# Residue replacements in a nanobody against a ribonuclease P protein

The target is the ribonuclease P protein component from a Chlamydiota bacterium.

Target sequence: MSRLKTNGEYRHLRSHSQSHFGQWIIIDYARFSNEESRYGITVTKKFGKAHERNRFKRIVREAFRLAPLPEGIWMNIRPLKKPQSTLDIKSDLDGFHTQQRAKTSC

Starting nanobody, numbered sequentially along its chain: QVKLEESGGGLVQAGGSLRLSCAASGSISRIALVGWFRQAPGKEREFVADIAWSSGVTYYADSVKGRFTIYRDNYKNTVYLQMNSLKPEDTAVYYCNARESRGDLDYWGQGTQVTVSS

Co-folded model of the target and the binder:
Amino acid sequence: MSRLKTNGEYRHLRSHSQSHFGQWIIIDYARFSNEESRYGITVTKKFGKAHERNRFKRIVREAFRLAPLPEGIWMNIRPLKKPQSTLDIKSDLDGFHTQQRAKTSC
Amino acid sequence: QVKLEESGGGLVQAGGSLRLSCAASGSISRIALVGWFRQAPGKEREFVADIAWSSGVTYYADSVKGRFTIYRDNYKNTVYLQMNSLKPEDTAVYYCNARESRGDLDYWGQGTQVTVSS
């Protein structure tokens, strides 16, 4: 799983995405067949100080290692609330994964 | 069913300001995200800003950051987009969008025209 890298990729995703609400994060996502899944992280200054924003990015990255998602999905992760740990994010990713499997079988 | 009604569009000279309103009614208990998209003639619809309903967390497109402010009125179930320092490239139809906390249901308003003359 790779990362979103350019402002153009983030803009394209946000303009064509749907949103999945977890308890701790919002996942803006779109499907791109025949592509490796990618994710990006959007955290604004209103979320917290620099160390708090960097901690959020770290726990999101760790959660993606623990909860790999299906191929062909681009995602942008943004905080809804301040999570306590990587497990909070992993729980939201597991819920998203379950929802995405249900859609694929349709 | 959720109904969204936009208002506040119009004609304004460059450098001017407008405030858009989006009033939500109907079965709104599951609405978790409200925001604005815009579409200029011959272009694809693009994201402008959104606000998470319960937390108040906001996000902006880079092109409007620092000029536009999204906020909500808890009393009226209404979301506002304050648009300052308007530029001709801000000319578009502005659409309110609401998204439910579960599922993929989106609701769209009919749009309000914003025209910025040079």

All structures and binding effects described here are predicted by computation, and none is measured in a laboratory.

## Round 1: T to D at position 58

What happens when T to D at position 58 puts a negative charge in the binder's CDR2 loop?

Prediction: The design ranks better than the starting nanobody. Both T58 and D58 only graze target T44 and K46, while binder F37, in the framework, gains a contact with target S15. An acid near the positive K46 may be electrostatically useful, although the direct contacts in this comparison do not show it. The D58 design becomes the current lead.

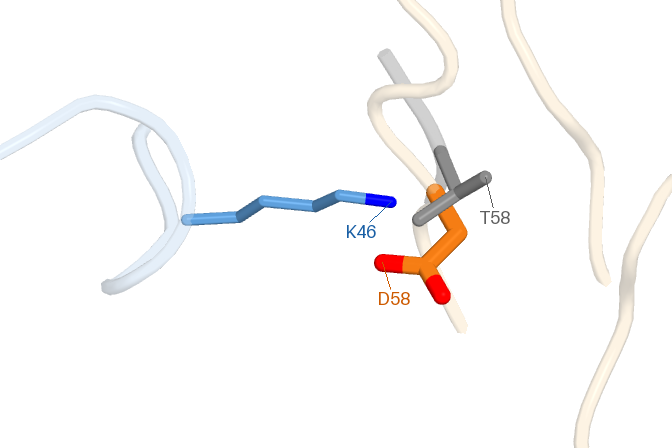
T to D at binder position 58 beside target K46, with the old side chain in gray, the new one in orange and the target in blue. Here and below, any dashes link polar atoms that lie close in one sampled model; some don't hold up in repeat predictions, and the text doesn't count them.

## Round 2: D to E at position 50

D to E at position 50 lengthens an acidic CDR2 side chain by one carbon. Does the length matter?

Prediction: The replacement is computed to be strongly unfavorable. Binder D50 forms salt bridges with target R14 and R78, whereas the E50 variant cannot be placed reliably on the target. Since the charge is unchanged, these arginines seem to need the carboxylate at a particular distance from the binder's backbone. D50 stays.

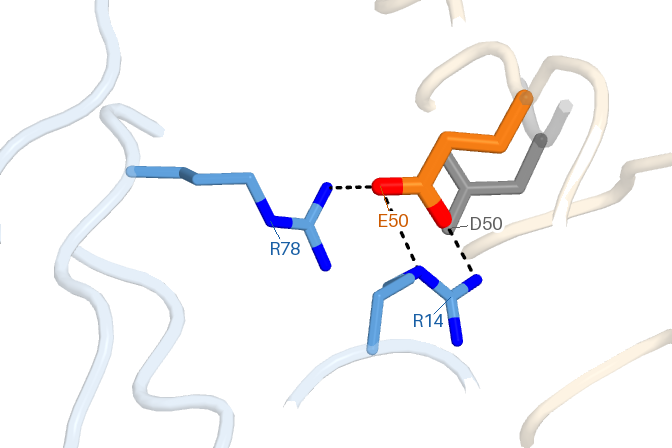
D to E at binder position 50, with target R14 and R78.

## Round 3: S to V at position 101

How does CDR3 respond to S to V at position 101, which trades a small polar residue for a branched, nonpolar one?

Prediction: This replacement is expected to hurt. Binder S101 makes only glancing contact with target F21, and V101 does no more, so the contacts leave the loss unexplained. The current lead keeps S101.

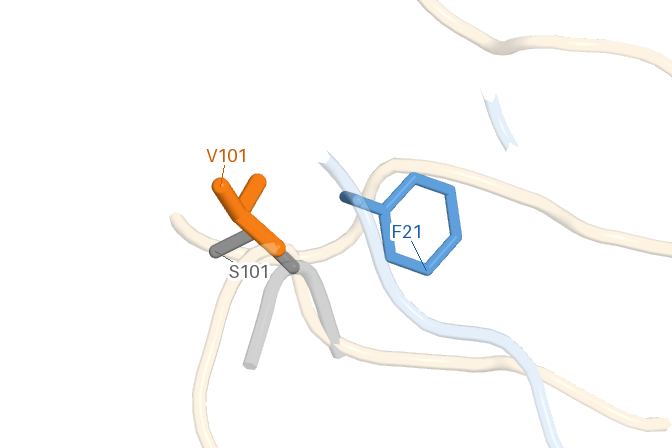
S to V at binder position 101, with target F21.

## Round 4: V to M at position 57

What comes of V to M at position 57, giving CDR2 a longer, more flexible hydrophobic side chain?

Prediction: Methionine is computed to be favorable. Binder V57 has no consistent contact with the target, but M57 rests against target F47 and P79. Its extra reach probably lets it cover nonpolar surface that valine leaves exposed. M57 joins D58 in the current lead.

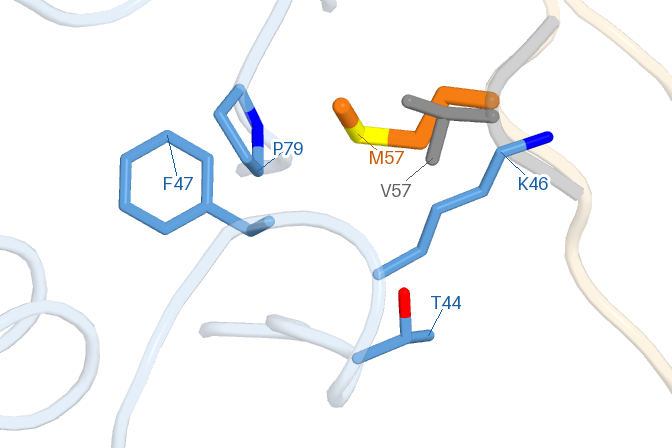
V to M at binder position 57, with target T44, K46, F47 and P79.

## Round 5: D to N at position 104

D to N at position 104 removes a charge from CDR3 while nearly preserving the shape. What is the effect?

Prediction: The variant ranks about level with the current lead. Binder D104 has a hydrogen bond to target Y29 and a salt bridge with target K103, while N104 only brushes target Q18, Y29, Q99 and K103. The lost bonds may be worth little overall, as often happens when water competes for polar groups. D104 is retained.

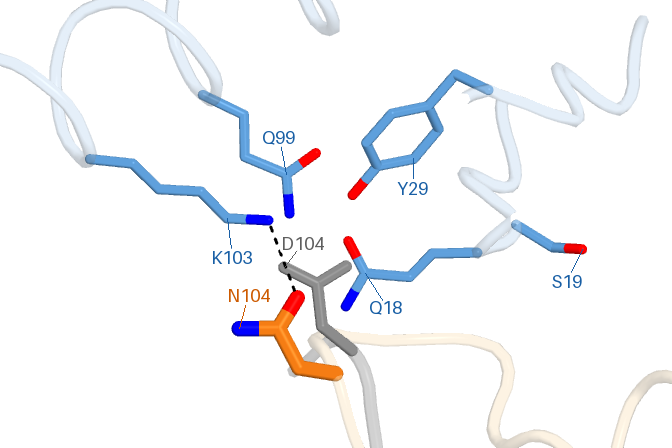
D to N at binder position 104, with target Q18, S19, Y29, Q99 and K103.

## Round 6: D to S at position 50

What follows from D to S at position 50, which puts a small, neutral hydroxyl group in CDR2?

Prediction: The design ranks far worse. Serine cannot reproduce the salt bridges from binder D50 to target R14 and R78, and no dependable model of the complex emerges. The likely cost is leaving these neighboring positive charges without an acidic partner. The replacement is dropped.

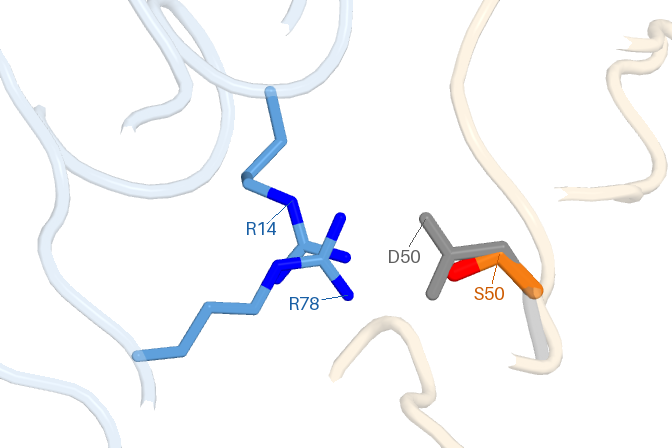
D to S at binder position 50, overlaid on the earlier design's pose, with target R14 and R78.

## Round 7: R to Y at position 99

How does the design fare with R to Y at position 99, exchanging a long, charged CDR3 residue for an aromatic one?

Prediction: Tyrosine is expected to hurt badly. Binder R99 hydrogen bonds to the backbone of target S17 and to target S19, and it lies against target F21. With Y99, the binding arrangement becomes uncertain. A rigid ring with a single hydroxyl probably cannot match arginine's combination of flexible reach and hydrogen bond donors. R99 remains.

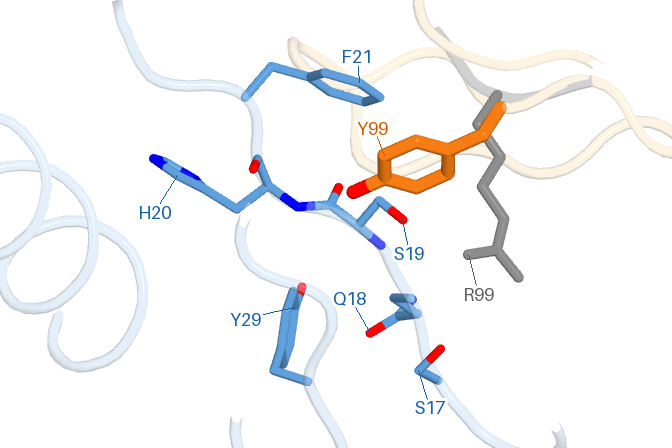
R to Y at binder position 99, overlaid on the earlier design's pose, with target S17 through F21 and Y29.

## Round 8: A to Q at position 52

A to Q at position 52 extends a methyl group in CDR2 into a longer chain ending in an amide. How does that compare with the current lead?

Prediction: Glutamine is expected to help. Binder A52 makes no lasting target contact, whereas Q52 lies against target I26 and L80 and hydrogen bonds to the backbone of target P79. It appears to suit a mixed surface, with its carbon chain meeting nonpolar side chains and its amide finding a polar partner. Binder D104 also gains packing against target Y29. Q52 is carried forward with M57 and D58.

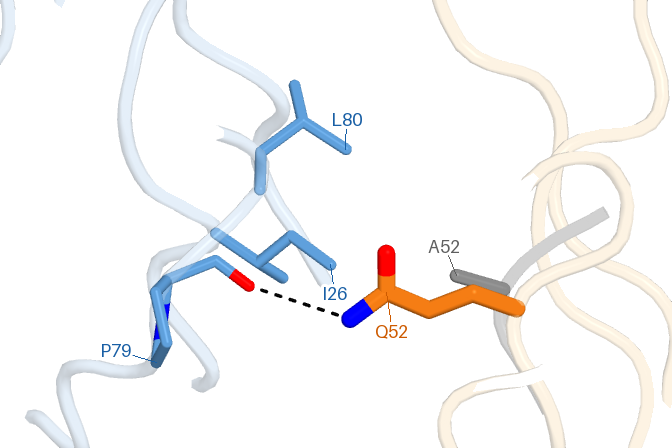
A to Q at binder position 52, with target I26, P79 and L80.

## Round 9: S to V at position 101

With Q52 and M57 now in the binder, what does S to V at position 101 do in CDR3?

Prediction: This time it is computed to be roughly neutral. Binder S101 now sits against target F21, which V101 only skims. The contacts do not explain why the earlier penalty disappears, but the result suggests that a replacement's effect can depend on the rest of the design. S101 stays.

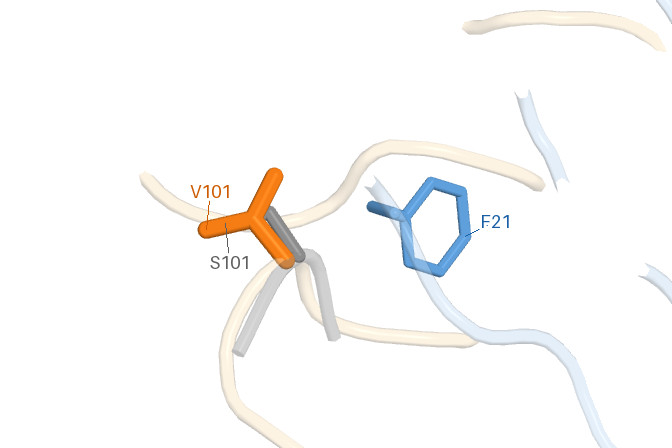
S to V at binder position 101, shown with target F21.

## Round 10: D to H at position 104

What if D to H at position 104 brings an imidazole ring into CDR3?

Prediction: Little change is expected. Binder H104 keeps the hydrogen bond and packing with target Y29, exchanges the salt bridge to target K103 for a hydrogen bond, and leans on target Q99 instead of H20. Elsewhere, binder M57 picks up contact with target P79, and binder D62 with target N7. These gains and losses seem to balance, and the current lead keeps D104.

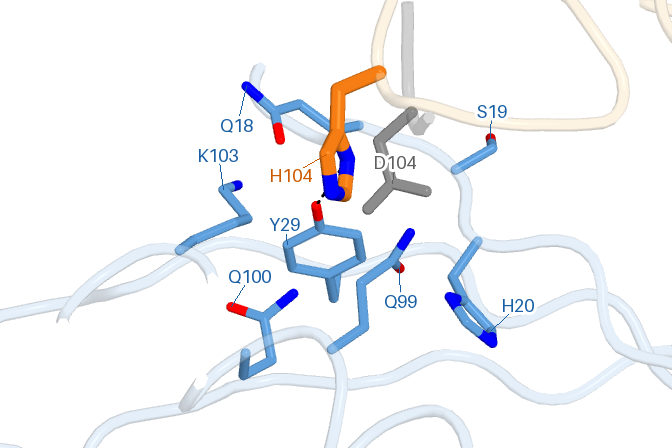
D to H at binder position 104, with target residues including H20, Y29, Q99 and K103.

## Round 11: L to E at position 33

L to E at position 33 turns a hydrophobic CDR1 residue into an acid. How does the target receive it?

Prediction: The replacement is computed to be highly unfavorable. Binder L33 nestles against target F21 and R78, and the E33 variant has no well-defined placement. A nearby arginine does not guarantee a useful salt bridge: glutamate probably gives up nonpolar packing and pays to bury its charge beside an aromatic ring. L33 is kept.

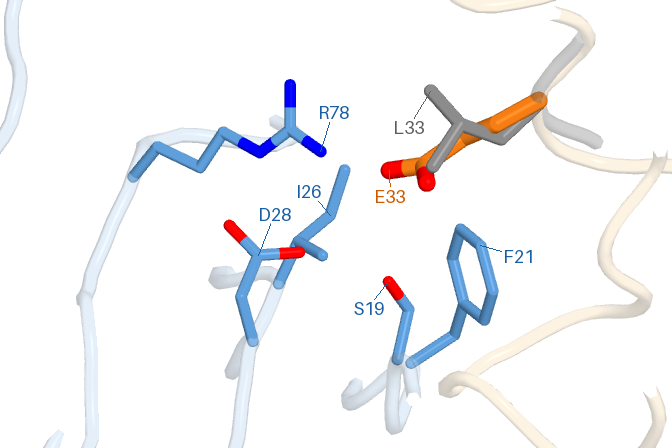
L to E at binder position 33, overlaid on the earlier design's pose, with target S19, F21, I26, D28 and R78.

## Round 12: Y to A at position 59

What results when Y to A at position 59 removes an aromatic ring from CDR2?

Prediction: The design ranks about the same. Binder Y59 presses against target R14 and T42, while A59 scarcely reaches target R14 and R78. Binder M57 and D62 gain contacts with target P79 and N7, respectively, and binder D104 loses its packing with target Y29. The ring appears dispensable, perhaps because other contacts compensate. With no gain from alanine, Y59 stays.

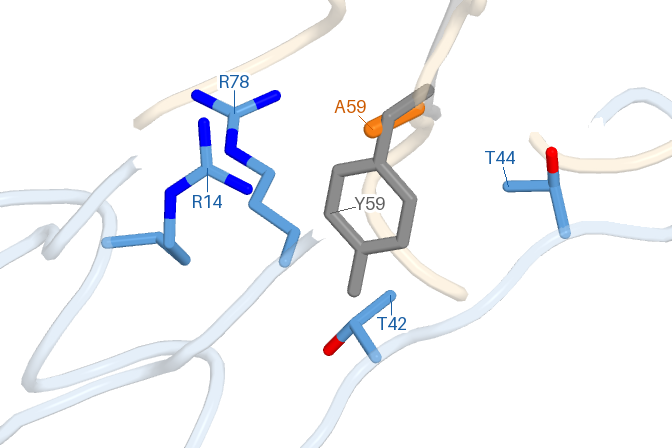
Y to A at binder position 59, with target R14, T42, T44 and R78.

## Round 13: G to E at position 56

Does adding an acidic side chain to CDR2, through G to E at position 56, alter the ranking?

Prediction: It is expected neither to help nor to hurt. Binder G56 and E56 make the same backbone hydrogen bond to target K46. That bond needs no side chain, and the glutamate adds no contact of its own, which plausibly explains the tie. The current lead retains G56.

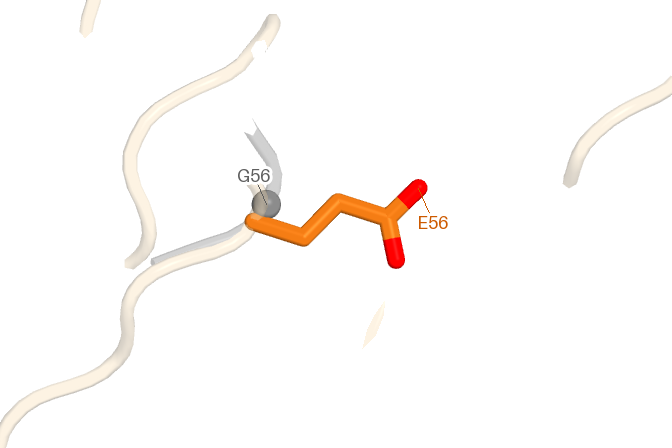
G to E at binder position 56, with no target residue near enough to be drawn.

## Round 14: Y to T at position 59

How does Y to T at position 59 perform, placing a short, branched side chain with a hydroxyl in CDR2?

Prediction: Threonine ranks far worse than the current lead. Binder Y59 contacts target R14 and T42, but T59 yields no trustworthy complex. Losing the ring cannot be the whole reason, because alanine is tolerated. Threonine's branching next to the backbone, or its polar group, may disturb the local structure, though no contacts are available to confirm this. The variant is set aside.

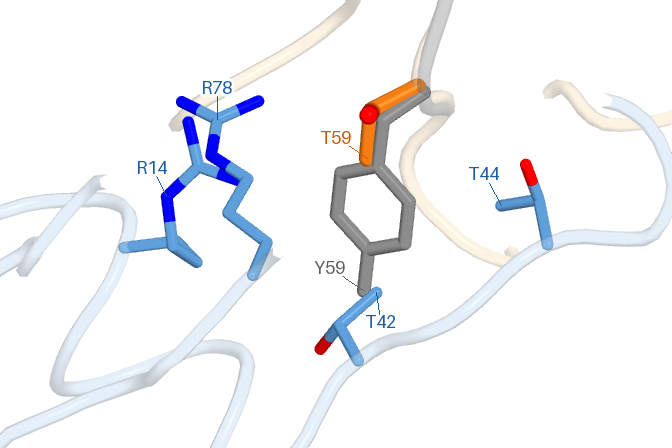
Y to T at binder position 59, overlaid on the earlier design's pose, with target R14, T42, T44 and R78.

## Round 15: S to M at position 101

S to M at position 101 gives CDR3 a long, flexible, nonpolar side chain. What does it do there?

Prediction: The computed effect is close to neutral. Binder S101 rests against target F21, whereas M101 touches it only lightly, and binder D104 loses its packing with target Y29. Unlike at position 57, methionine seems to find no additional surface to cover. S101 remains.

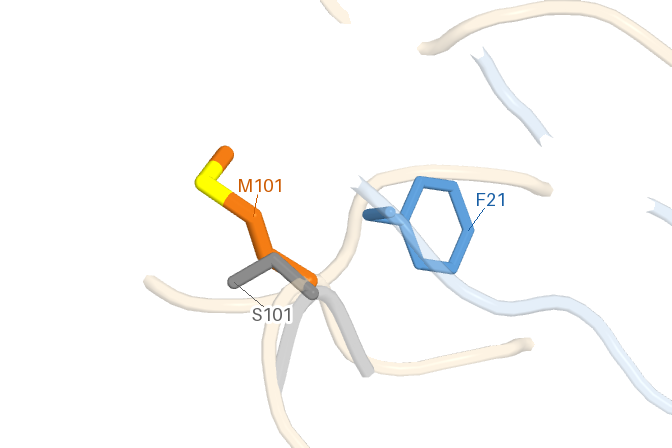
S to M at binder position 101, with target F21.

## Round 16: D to Y at position 50

What is the outcome of D to Y at position 50, which sets a large aromatic residue in CDR2?

Prediction: The replacement is expected to hurt severely. Binder D50 pairs with target R14 and R78, while the Y50 variant settles into no reliable binding position. Tyrosine can stack with arginine, but here it fares as poorly as glutamate and serine. Together, these results suggest a need for both negative charge and short length. D50 is retained.

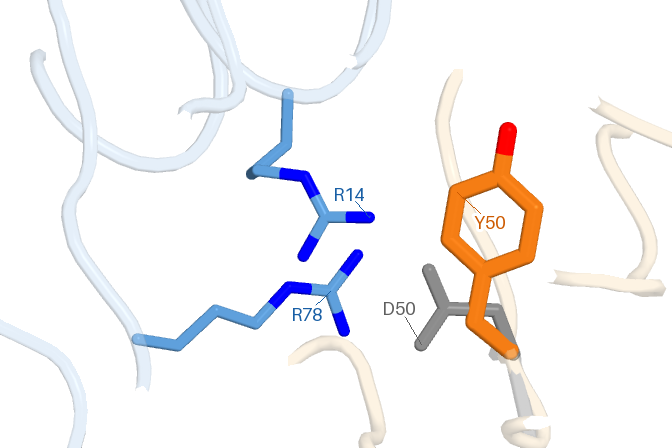
D to Y at binder position 50, overlaid on the earlier design's pose, with target R14 and R78.

## Round 17: E to D at position 100

E to D at position 100 shortens an acid in CDR3 by one carbon. Where does this design rank?

Prediction: It roughly ties with the current lead. Binder E100 and D100 each make only marginal contact with target F21. In contrast to position 50, no salt bridge to the target depends on this acid, so its length probably matters little. E100 stays.

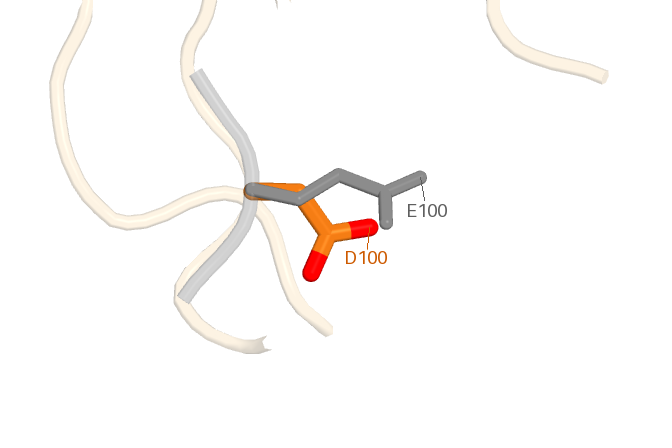
E to D at binder position 100, with no target residue close enough to appear.

## Round 18: D to E at position 104

What happens when D to E at position 104 extends the reach of a negative charge in CDR3?

Prediction: The ranking is essentially unchanged. Binder E104 preserves aspartate's packing with target H20 and Y29, its hydrogen bond to Y29 and its salt bridge with target K103, and adds hydrogen bonds to target H20 and Q99. Binder M57 also gains contact with target P79, and binder D62 with target N7. As with asparagine and histidine, altering the polar contacts here seems to have little net value. D104 is kept.

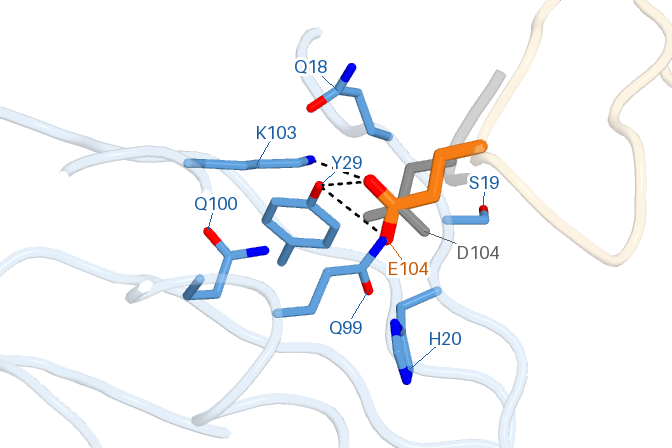
D to E at binder position 104, with target residues including H20, Y29, Q99 and K103.

## The final design and what this target wants

The best design overall is the one from round 8, which ranks far better than the start. It combines A to Q at position 52, V to M at position 57 and T to D at position 58, all in CDR2.

Final sequence: QVKLEESGGGLVQAGGSLRLSCAASGSISRIALVGWFRQAPGKEREFVADIQWSSGMDYYADSVKGRFTIYRDNYKNTVYLQMNSLKPEDTAVYYCNARESRGDLDYWGQGTQVTVSS

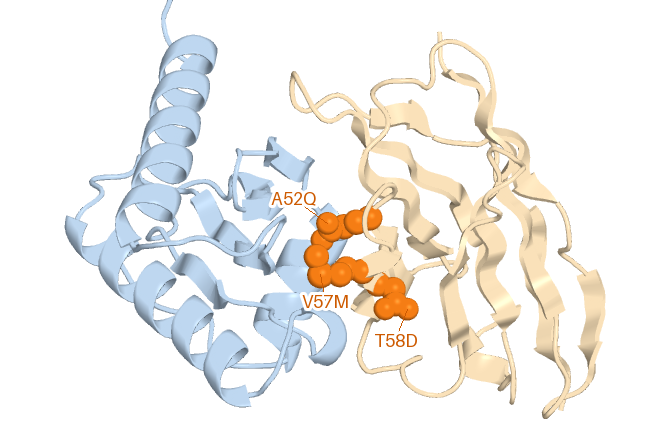
The whole final complex, with the target in pale blue, the binder in pale orange and the side chains that differ from the start as orange spheres.

The final interface is modelled with confidence, and the predictions favor preserving its anchors. These are a short acid at binder position 50 for target R14 and R78, a hydrophobic residue at 33 against target F21 and R78, and arginine at 99 for hydrogen bonds with target S17 and S19. Binder A32 also meets target F21, and the binder's framework residues F37, E44, F47 and D62 together contact target N7 and R14 through H16, but their importance is untested.

Around these anchors, the predictions favor CDR2 side chains that reach nearby surface with matching chemistry. Binder Q52 combines packing against target I26 and L80 with a hydrogen bond to the backbone of target P79. In the final model, the flexible, nonpolar M57 lies against target K46 and F47, and the acidic D58 forms a salt bridge with that same lysine.

The replacements tried at binder positions 56, 100, 101 and 104 bring no predicted gain, even when they add contacts. Position 59 accepts tyrosine or alanine. Above all, the predictions favor avoiding threonine at 59, glutamate at 33, tyrosine at 99, and any change to the length or charge of binder D50.